# Nanobody designs against a DUF2141 domain-containing protein

The starting design was a 118-residue nanobody (VHH) that met its target, a DUF2141 domain-containing protein from Azospirillum, with all three CDR loops and its N-terminus. All structures and binding effects here are computed estimates, untested by experiment.

Target sequence: MIAPVTLLALAAAGTASAGELRATVRNVKPNQGKVMIALFDSAEAQAAKAPRAGYFAAAVGTELVAVFPDLPAGRYGLIAFQDLDNDGELATGLFGIPAEPHGFSRSARGSFGPPKFDDYAVPVGASGVVTTEIRLVE

Starting nanobody: QVQLVESGGGLVQPGGSLRLSCVDSRSISPDFRTNWYRQAPGKERELVAALNPYGKTKYADSVKGRFTISRDNAKNTVYLQMRDLKPEDTAVYYCNLSLFSRDGSGPWGQGTQVTVSS

This is the structural model for those sequences.
Amino acid sequence: MIAPVTLLALAAAGTASAGELRATVRNVKPNQGKVMIALFDSAEAQAAKAPRAGYFAAAVGTELVAVFPDLPAGRYGLIAFQDLDNDGELATGLFGIPAEPHGFSRSARGSFGPPKFDDYAVPVGASGVVTTEIRLVE
Amino acid sequence: QVQLVESGGGLVQPGGSLRLSCVDSRSISPDFRTNWYRQAPGKERELVAALNPYGKTKYADSVKGRFTISRDNAKNTVYLQMRDLKPEDTAVYYCNLSLFSRDGSGPWGQGTQVTVSS
Repeated sequence: MIAPVTLLALAAAGTASAGELRATVRNVKPNQGKVMIALFDSAEAQAAKAPRAGYFAAAVGTELVAVFPDLPAGRYGLIAFQDLDNDGELATGLFGIPAEPHGFSRSARGSFGPPKFDDYAVPVGASGVVTTEIRLVE
Repeated sequence: QVQLVESGGGLVQPGGSLRLSCVDSRSISPDFRTNWYRQAPGKERELVAALNPYGKTKYADSVKGRFTISRDNAKNTVYLQMRDLKPEDTAVYYCNLSLFSRDGSGPWGQGTQVTVSS
């Protein structure tokens, strides 16, 4: 009796990818509020303000690592801010410019306003761990 | 992408109660501010209640003392408990997440109808 070749079908099933993205958030103001991150899986998702995942943690040191597991292969943009007031909202300063520390994956910066999605998107493969840096700026 | 699905609306008599539910397909609502908005016919959409990641709540003056927003993380659900309902509460109720201190800045559900019959 030949063993069933269902193992080939299992391999061909193409279940969801298990990539992982780790973001090192730098220039955190220690012991002040919390760091909040939104992860977007496309430019369209970012424009629609519809994140795939979030992260929320106390700002203890000057850096922290946020882990986003179980990601399909794709490109991901991360936006972080530090909520100094602990109210869960990004404070805006004079002329609508964000007053609280914020940053984008790959530590991307825009010339006139925020960077475009393609400037901060991080490619994540079907497996394995990818790292990126988010440097907070004021 | 995250999807928000509201349920629990219906027809109720004045003075009655309803509990609305918002289920989030990605379980991200604990990390963001969750809002309940409503829109009556011919009116602008208005914020009714909000729950931020710290557990702090906000309510419109018209619903304070009657409505309660809460979260059950085990069920991945945010609730709006509505008591002492009035005809003025008749509206489509929407669940929404806020990302950046802007009302209505994140994803929206499709809404659930609440009708308070006189």

Numbering is sequential along each chain and follows no antibody scheme. CDR1 lay along target residues Pro51 to Phe56, and its Arg33 formed a salt bridge with target Glu89. CDR2 reached the target segment from Asp83 to Gly88. In CDR3, Leu99 rested against target Phe40, Lys49 and Pro51, and Phe100 against target Ile79 and Leu90.

Each design made one replacement in the incumbent, the best nanobody up to that point.

## 1. R26E

The R26E variant was predicted to bind less avidly than the incumbent. Arg26 in CDR1 had rested against target Arg52 despite their shared positive charge. Glutamate offered a complementary charge, yet the variant could not be placed reliably, so simple charge pairing did not explain the result.

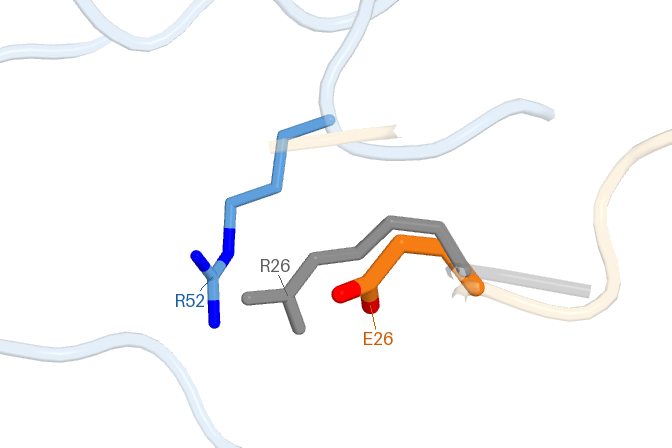
R26E laid onto the earlier pose beside target Arg52, with the old side chain gray, the new one orange and the target blue. Throughout, dashed lines are the polar contacts of just the one model drawn; the text goes by what most predictions agree on, which may be fewer bonds.

## 2. F32W

Carrying F32W, the nanobody was impaired in modeled binding. Phe32 in CDR1 had covered target Ala38, Pro51 and Gly54. With tryptophan the binding position became uncertain, perhaps because the larger ring fitted this patch poorly.

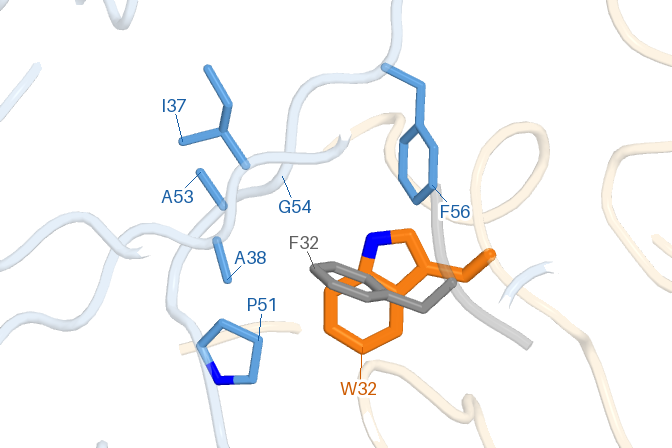
F32W with target Ala38, Pro51, Gly54 and neighbors.

## 3. P53V

All told, the P53V variant was expected to bind more weakly. Pro53 in CDR2 had leaned on target Phe56, whereas the valine design had no dependable placement. Valine is also nonpolar but lacks the ring that restrains the backbone, which may have mattered here.

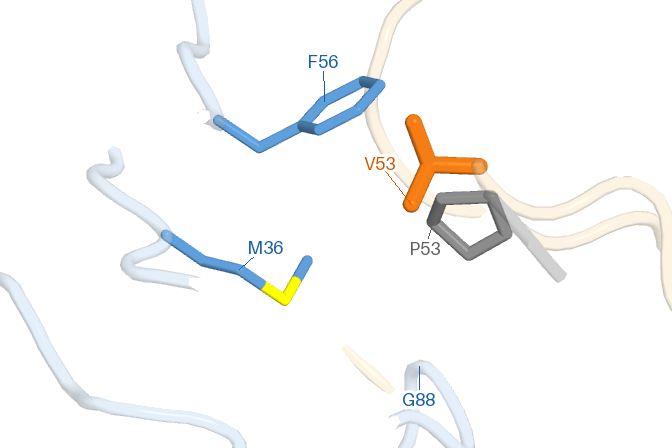
P53V with target Met36, Phe56 and Gly88.

## 4. Y54F

Predicted binding by the Y54F variant trailed that of the incumbent. Tyr54 in CDR2 had sat between target Lys34, Phe56 and the Asp87 loop, hydrogen bonding to target Asp83 and Asn86. Removing only its hydroxyl left the complex ill-defined, suggesting that this group helped anchor the nanobody.

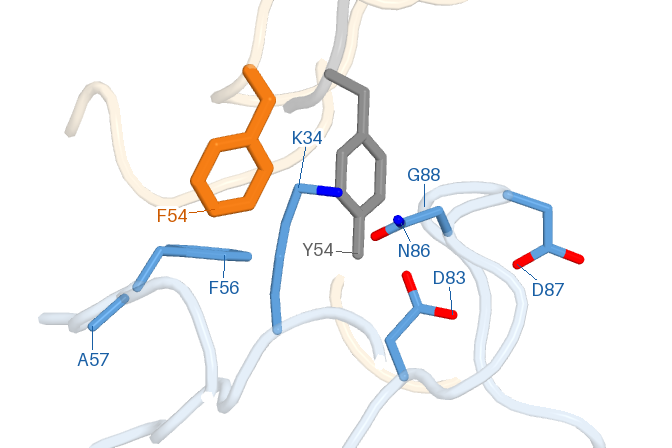
Y54F with target Phe56, Asp83, Asn86 and neighbors.

## 5. S105A

For S105A, the computed verdict was weakened binding. Ser105 in CDR3 had only grazed target Lys49, yet the alanine design lacked a trustworthy orientation. So light a contact did not account for the loss.

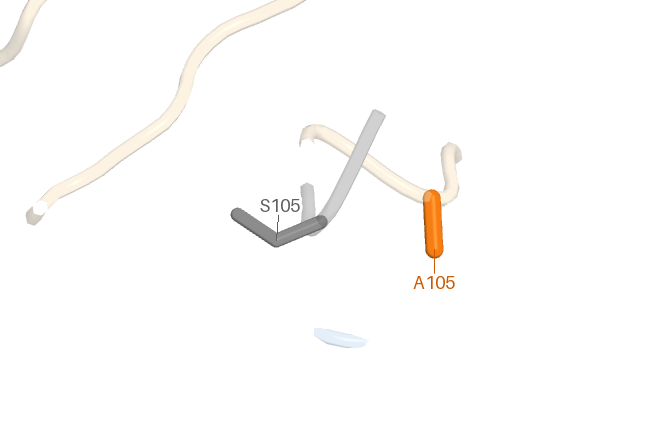
S105A laid onto the earlier pose, with no target residue near enough to draw.

## 6. S101F

In silico, S101F looked like a downgrade. Ser101 in CDR3 had brushed target Glu89, and no clear binding mode emerged with phenylalanine. A bulky nonpolar ring may have been a poor neighbor for that carboxylate.

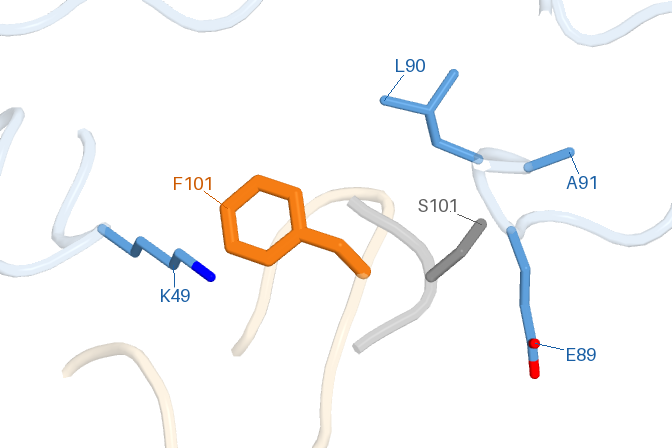
S101F with target Lys49, Glu89, Leu90 and Ala91.

## 7. D31L

The D31L variant was predicted to hold the target less tightly than the incumbent. Asp31 in CDR1 had lain against target Gly54, Tyr55 and Phe56. Leucine gave no reliable complex, so making this position nonpolar was evidently not enough.

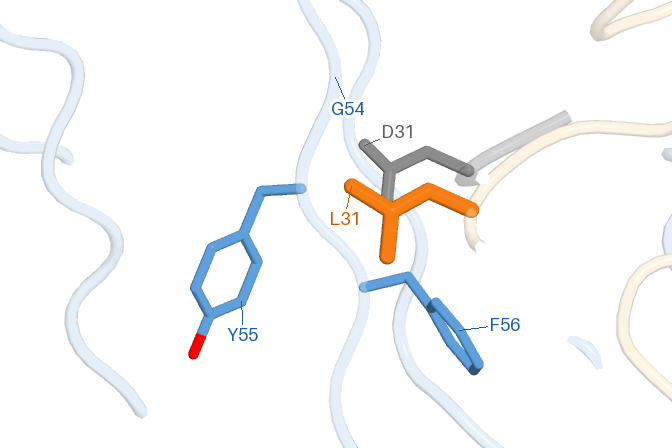
D31L with target Gly54, Tyr55 and Phe56.

## 8. D31F

With D31F, the nanobody was improved in modeled binding and became the incumbent. Phe31 met the same target residues as aspartate had: Gly54, Tyr55 and Phe56. A flat ring probably suited this exposed glycine and its aromatic neighbors better than a carboxylate or branched leucine. Elsewhere, the nanobody's Ser105 settled against target Lys49, while its Gln1 left target Ala45.

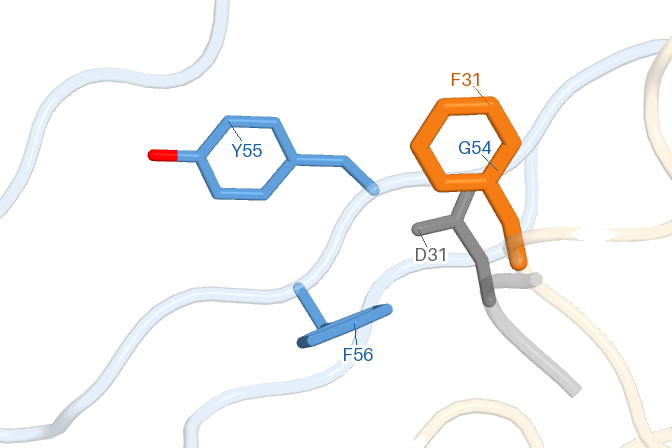
D31F with target Gly54, Tyr55 and Phe56.

## 9. F32Y

Overall, the F32Y variant was expected to bind more weakly than the incumbent. Phe32 had covered target Ala38, Pro51, Ala53 and Gly54. Tyrosine kept only Pro51 and added a hydrogen bond to the backbone of target Lys49, apparently too little to repay the lost packing.

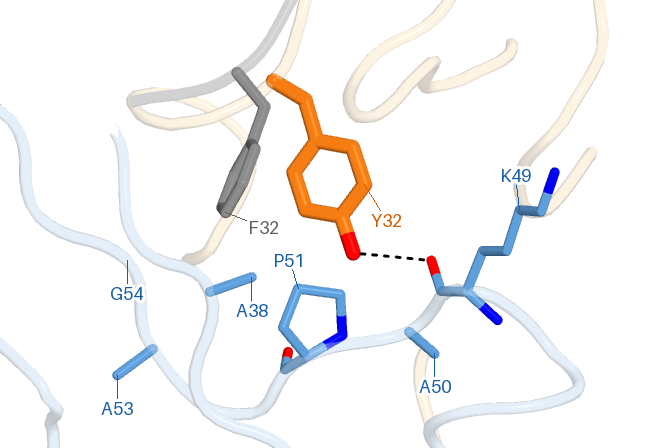
F32Y with target Ala38, Lys49, Pro51 and neighbors.

## 10. F32W

Computed binding by F32W, now alongside Phe31, fell short of the incumbent's. Trp32 retained target Ala38, Pro51 and Gly54 but lost Ala53. Both larger aromatics had thus fared worse, suggesting a patch sized for phenylalanine.

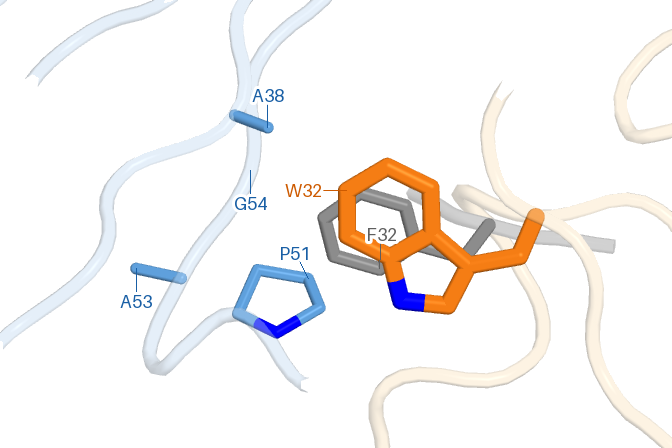
F32W with target Ala38, Pro51, Ala53 and Gly54.

## 11. Y54L

The prediction for Y54L was weaker binding. Of Tyr54's broad footprint, leucine kept only target Phe56, giving up the hydrogen bond to target Asp83. CDR3 also lost contacts with target Lys49 and Ala50, and its Asp103 approached the like-charged target Glu89, although nanobody Phe32 gained target Ile37. As with Y54F, a purely nonpolar side chain seemed unable to serve this partly polar site.

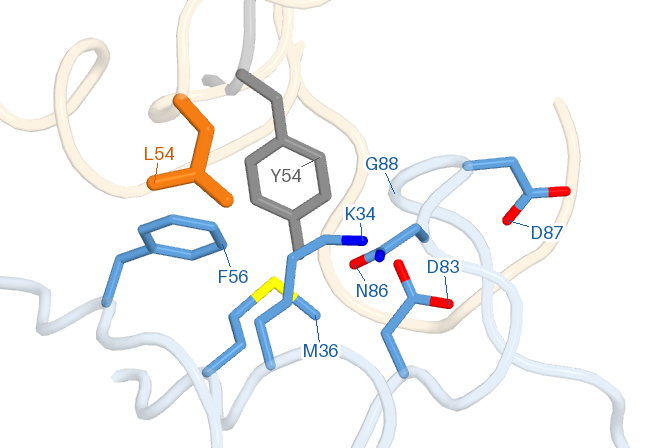
Y54L with target Lys34, Phe56, Asp83 and neighbors.

## 12. R102Q

R102Q looked like a large upgrade in silico and was carried forward with Phe31. Arg102 in CDR3 had pressed against target Lys49, bringing two positive charges together. Neutral Gln102 made no lasting target contact, so relief of repulsion was the likely benefit. Nanobody Pro53 also gained contact with target Met36.

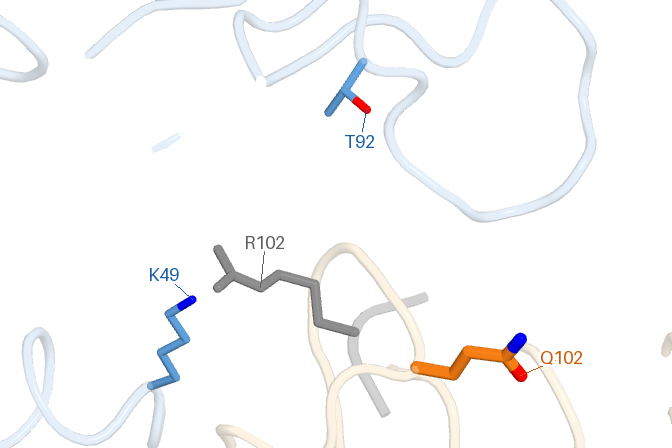
R102Q with target Lys49 and Thr92.

## 13. P53N

The P53N variant was predicted to bind less avidly than the incumbent. Asparagine stayed against target Phe56 but lost proline's contact with target Met36. A polar amide on a freer backbone was probably ill suited to these two nonpolar side chains.

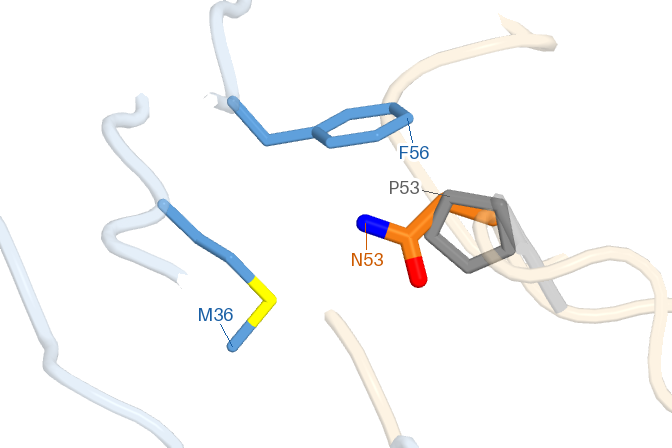
P53N with target Met36 and Phe56.

## 14. R26G

Carrying R26G, the nanobody was severely impaired in modeled binding. Glycine removed the side chain that had touched target Arg52, and the complex could no longer be placed with confidence. Together with R26E, this suggested that arginine's packing or its influence on CDR1 outweighed any repulsion.

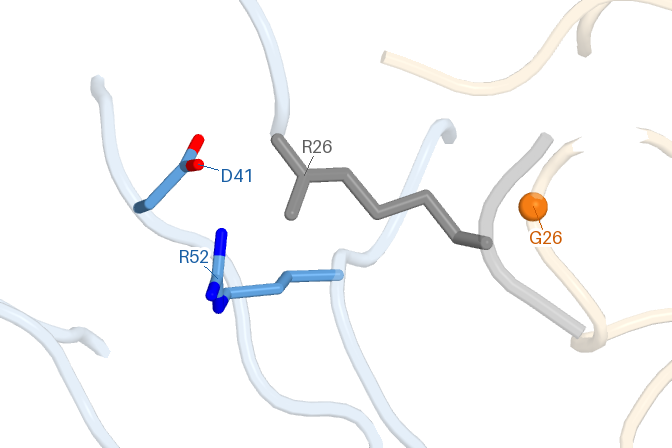
R26G with target Asp41 and Arg52.

## 15. P53W

On balance, the P53W variant was expected to bind far more weakly. Proline had fitted against target Met36 and Phe56, whereas tryptophan left the arrangement unresolved. Like valine and asparagine, it gave up proline's rigidity, and its bulk may also have crowded the site.

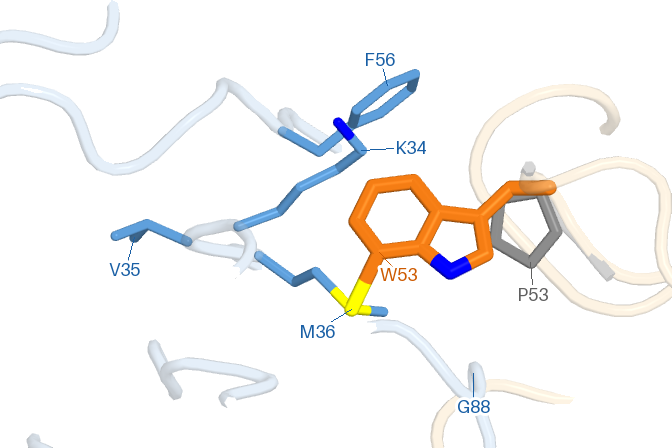
P53W with target Met36, Phe56 and neighbors.

## 16. F100W

Predicted binding by the F100W variant surpassed that of the incumbent, which it replaced. Phe100 in CDR3 had by then been contacting target Phe81 and Leu90, with a backbone hydrogen bond to the latter. Tryptophan gave up Leu90, kept Phe81 and reached target Met36, Ile37, Ala38 and Glu89. Wider coverage of this mostly nonpolar surface probably outweighed the lost bond.

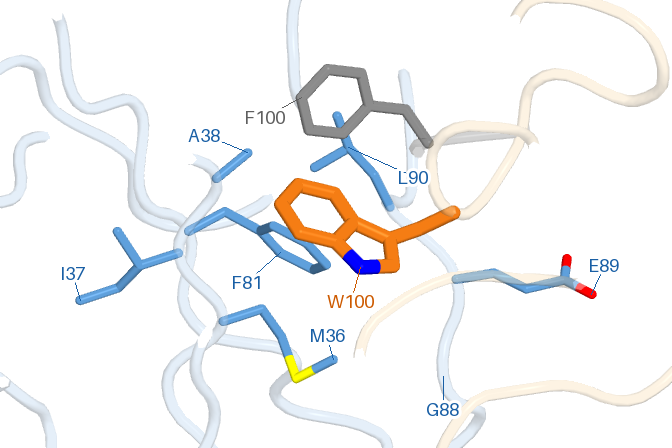
F100W with target Met36, Ala38, Phe81, Leu90 and neighbors.

## 17. I28W

For I28W, the computed verdict was greatly weakened binding. Ile28 in CDR1 had nestled against target Pro51 and Ala53, while tryptophan merely skimmed target Arg52. The nanobody's Arg33 lost its salt bridge, its Phe32 lost target Ala38, and its Trp100 lost target Ile37. New CDR3 contacts with target Glu89 and Leu90 did not compensate, suggesting that the large ring unsettled the wider interface.

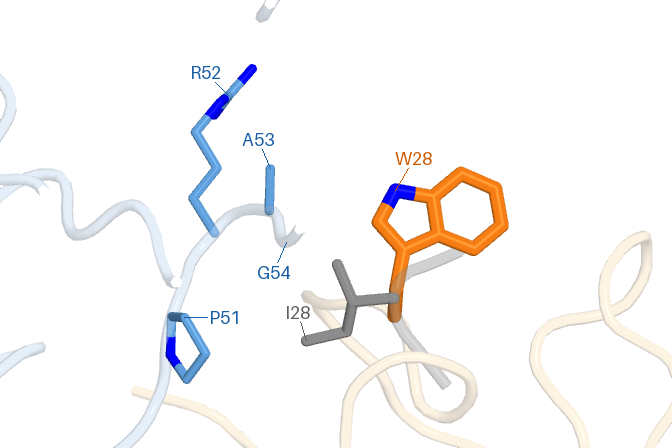
I28W with target Pro51, Arg52, Ala53 and Gly54.

## What the predictions favor

The best design combined D31F, R102Q and F100W. It had a confidently modeled interface and was predicted to bind far better than the start.

Final nanobody: QVQLVESGGGLVQPGGSLRLSCVDSRSISPFFRTNWYRQAPGKERELVAALNPYGKTKYADSVKGRFTISRDNAKNTVYLQMRDLKPEDTAVYYCNLSLWSQDGSGPWGQGTQVTVSS

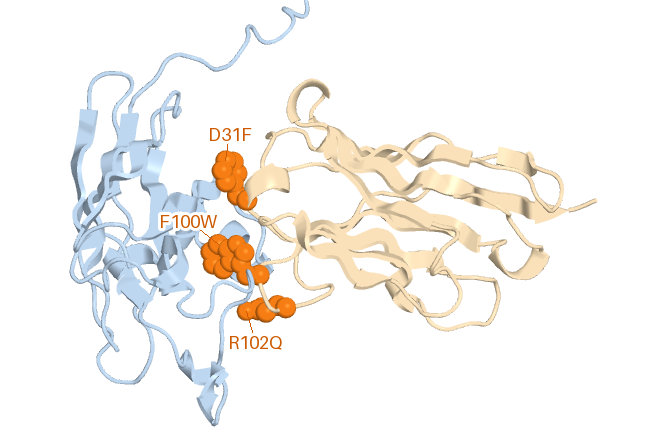
The final complex, with the target pale blue, the nanobody pale orange and the replaced side chains as orange spheres.

The predictions favored aromatics matched to each patch of the target. These were phenylalanine at nanobody position 31 against target Gly54 to Phe56, phenylalanine at 32 over target Ala38 and Pro51, and tryptophan at 100 across target Met36 to Ala38 and Phe81. Nanobody position 54 preferred tyrosine, which could hydrogen bond to target Asp83, while compact Ile28 and Pro53 suited their nonpolar neighbors. The nanobody's Arg33 salt bridge and its Asn52 and Leu99 contacts persisted, but those positions were never varied.

The predictions argued against tryptophan at nanobody positions 28, 32 and 53, and against exchanging Ser101 for phenylalanine or Ser105 for alanine. Charge had to be judged site by site: neutral glutamine at 102 was favored over arginine beside target Lys49, yet the nanobody's Arg26 was best kept beside target Arg52.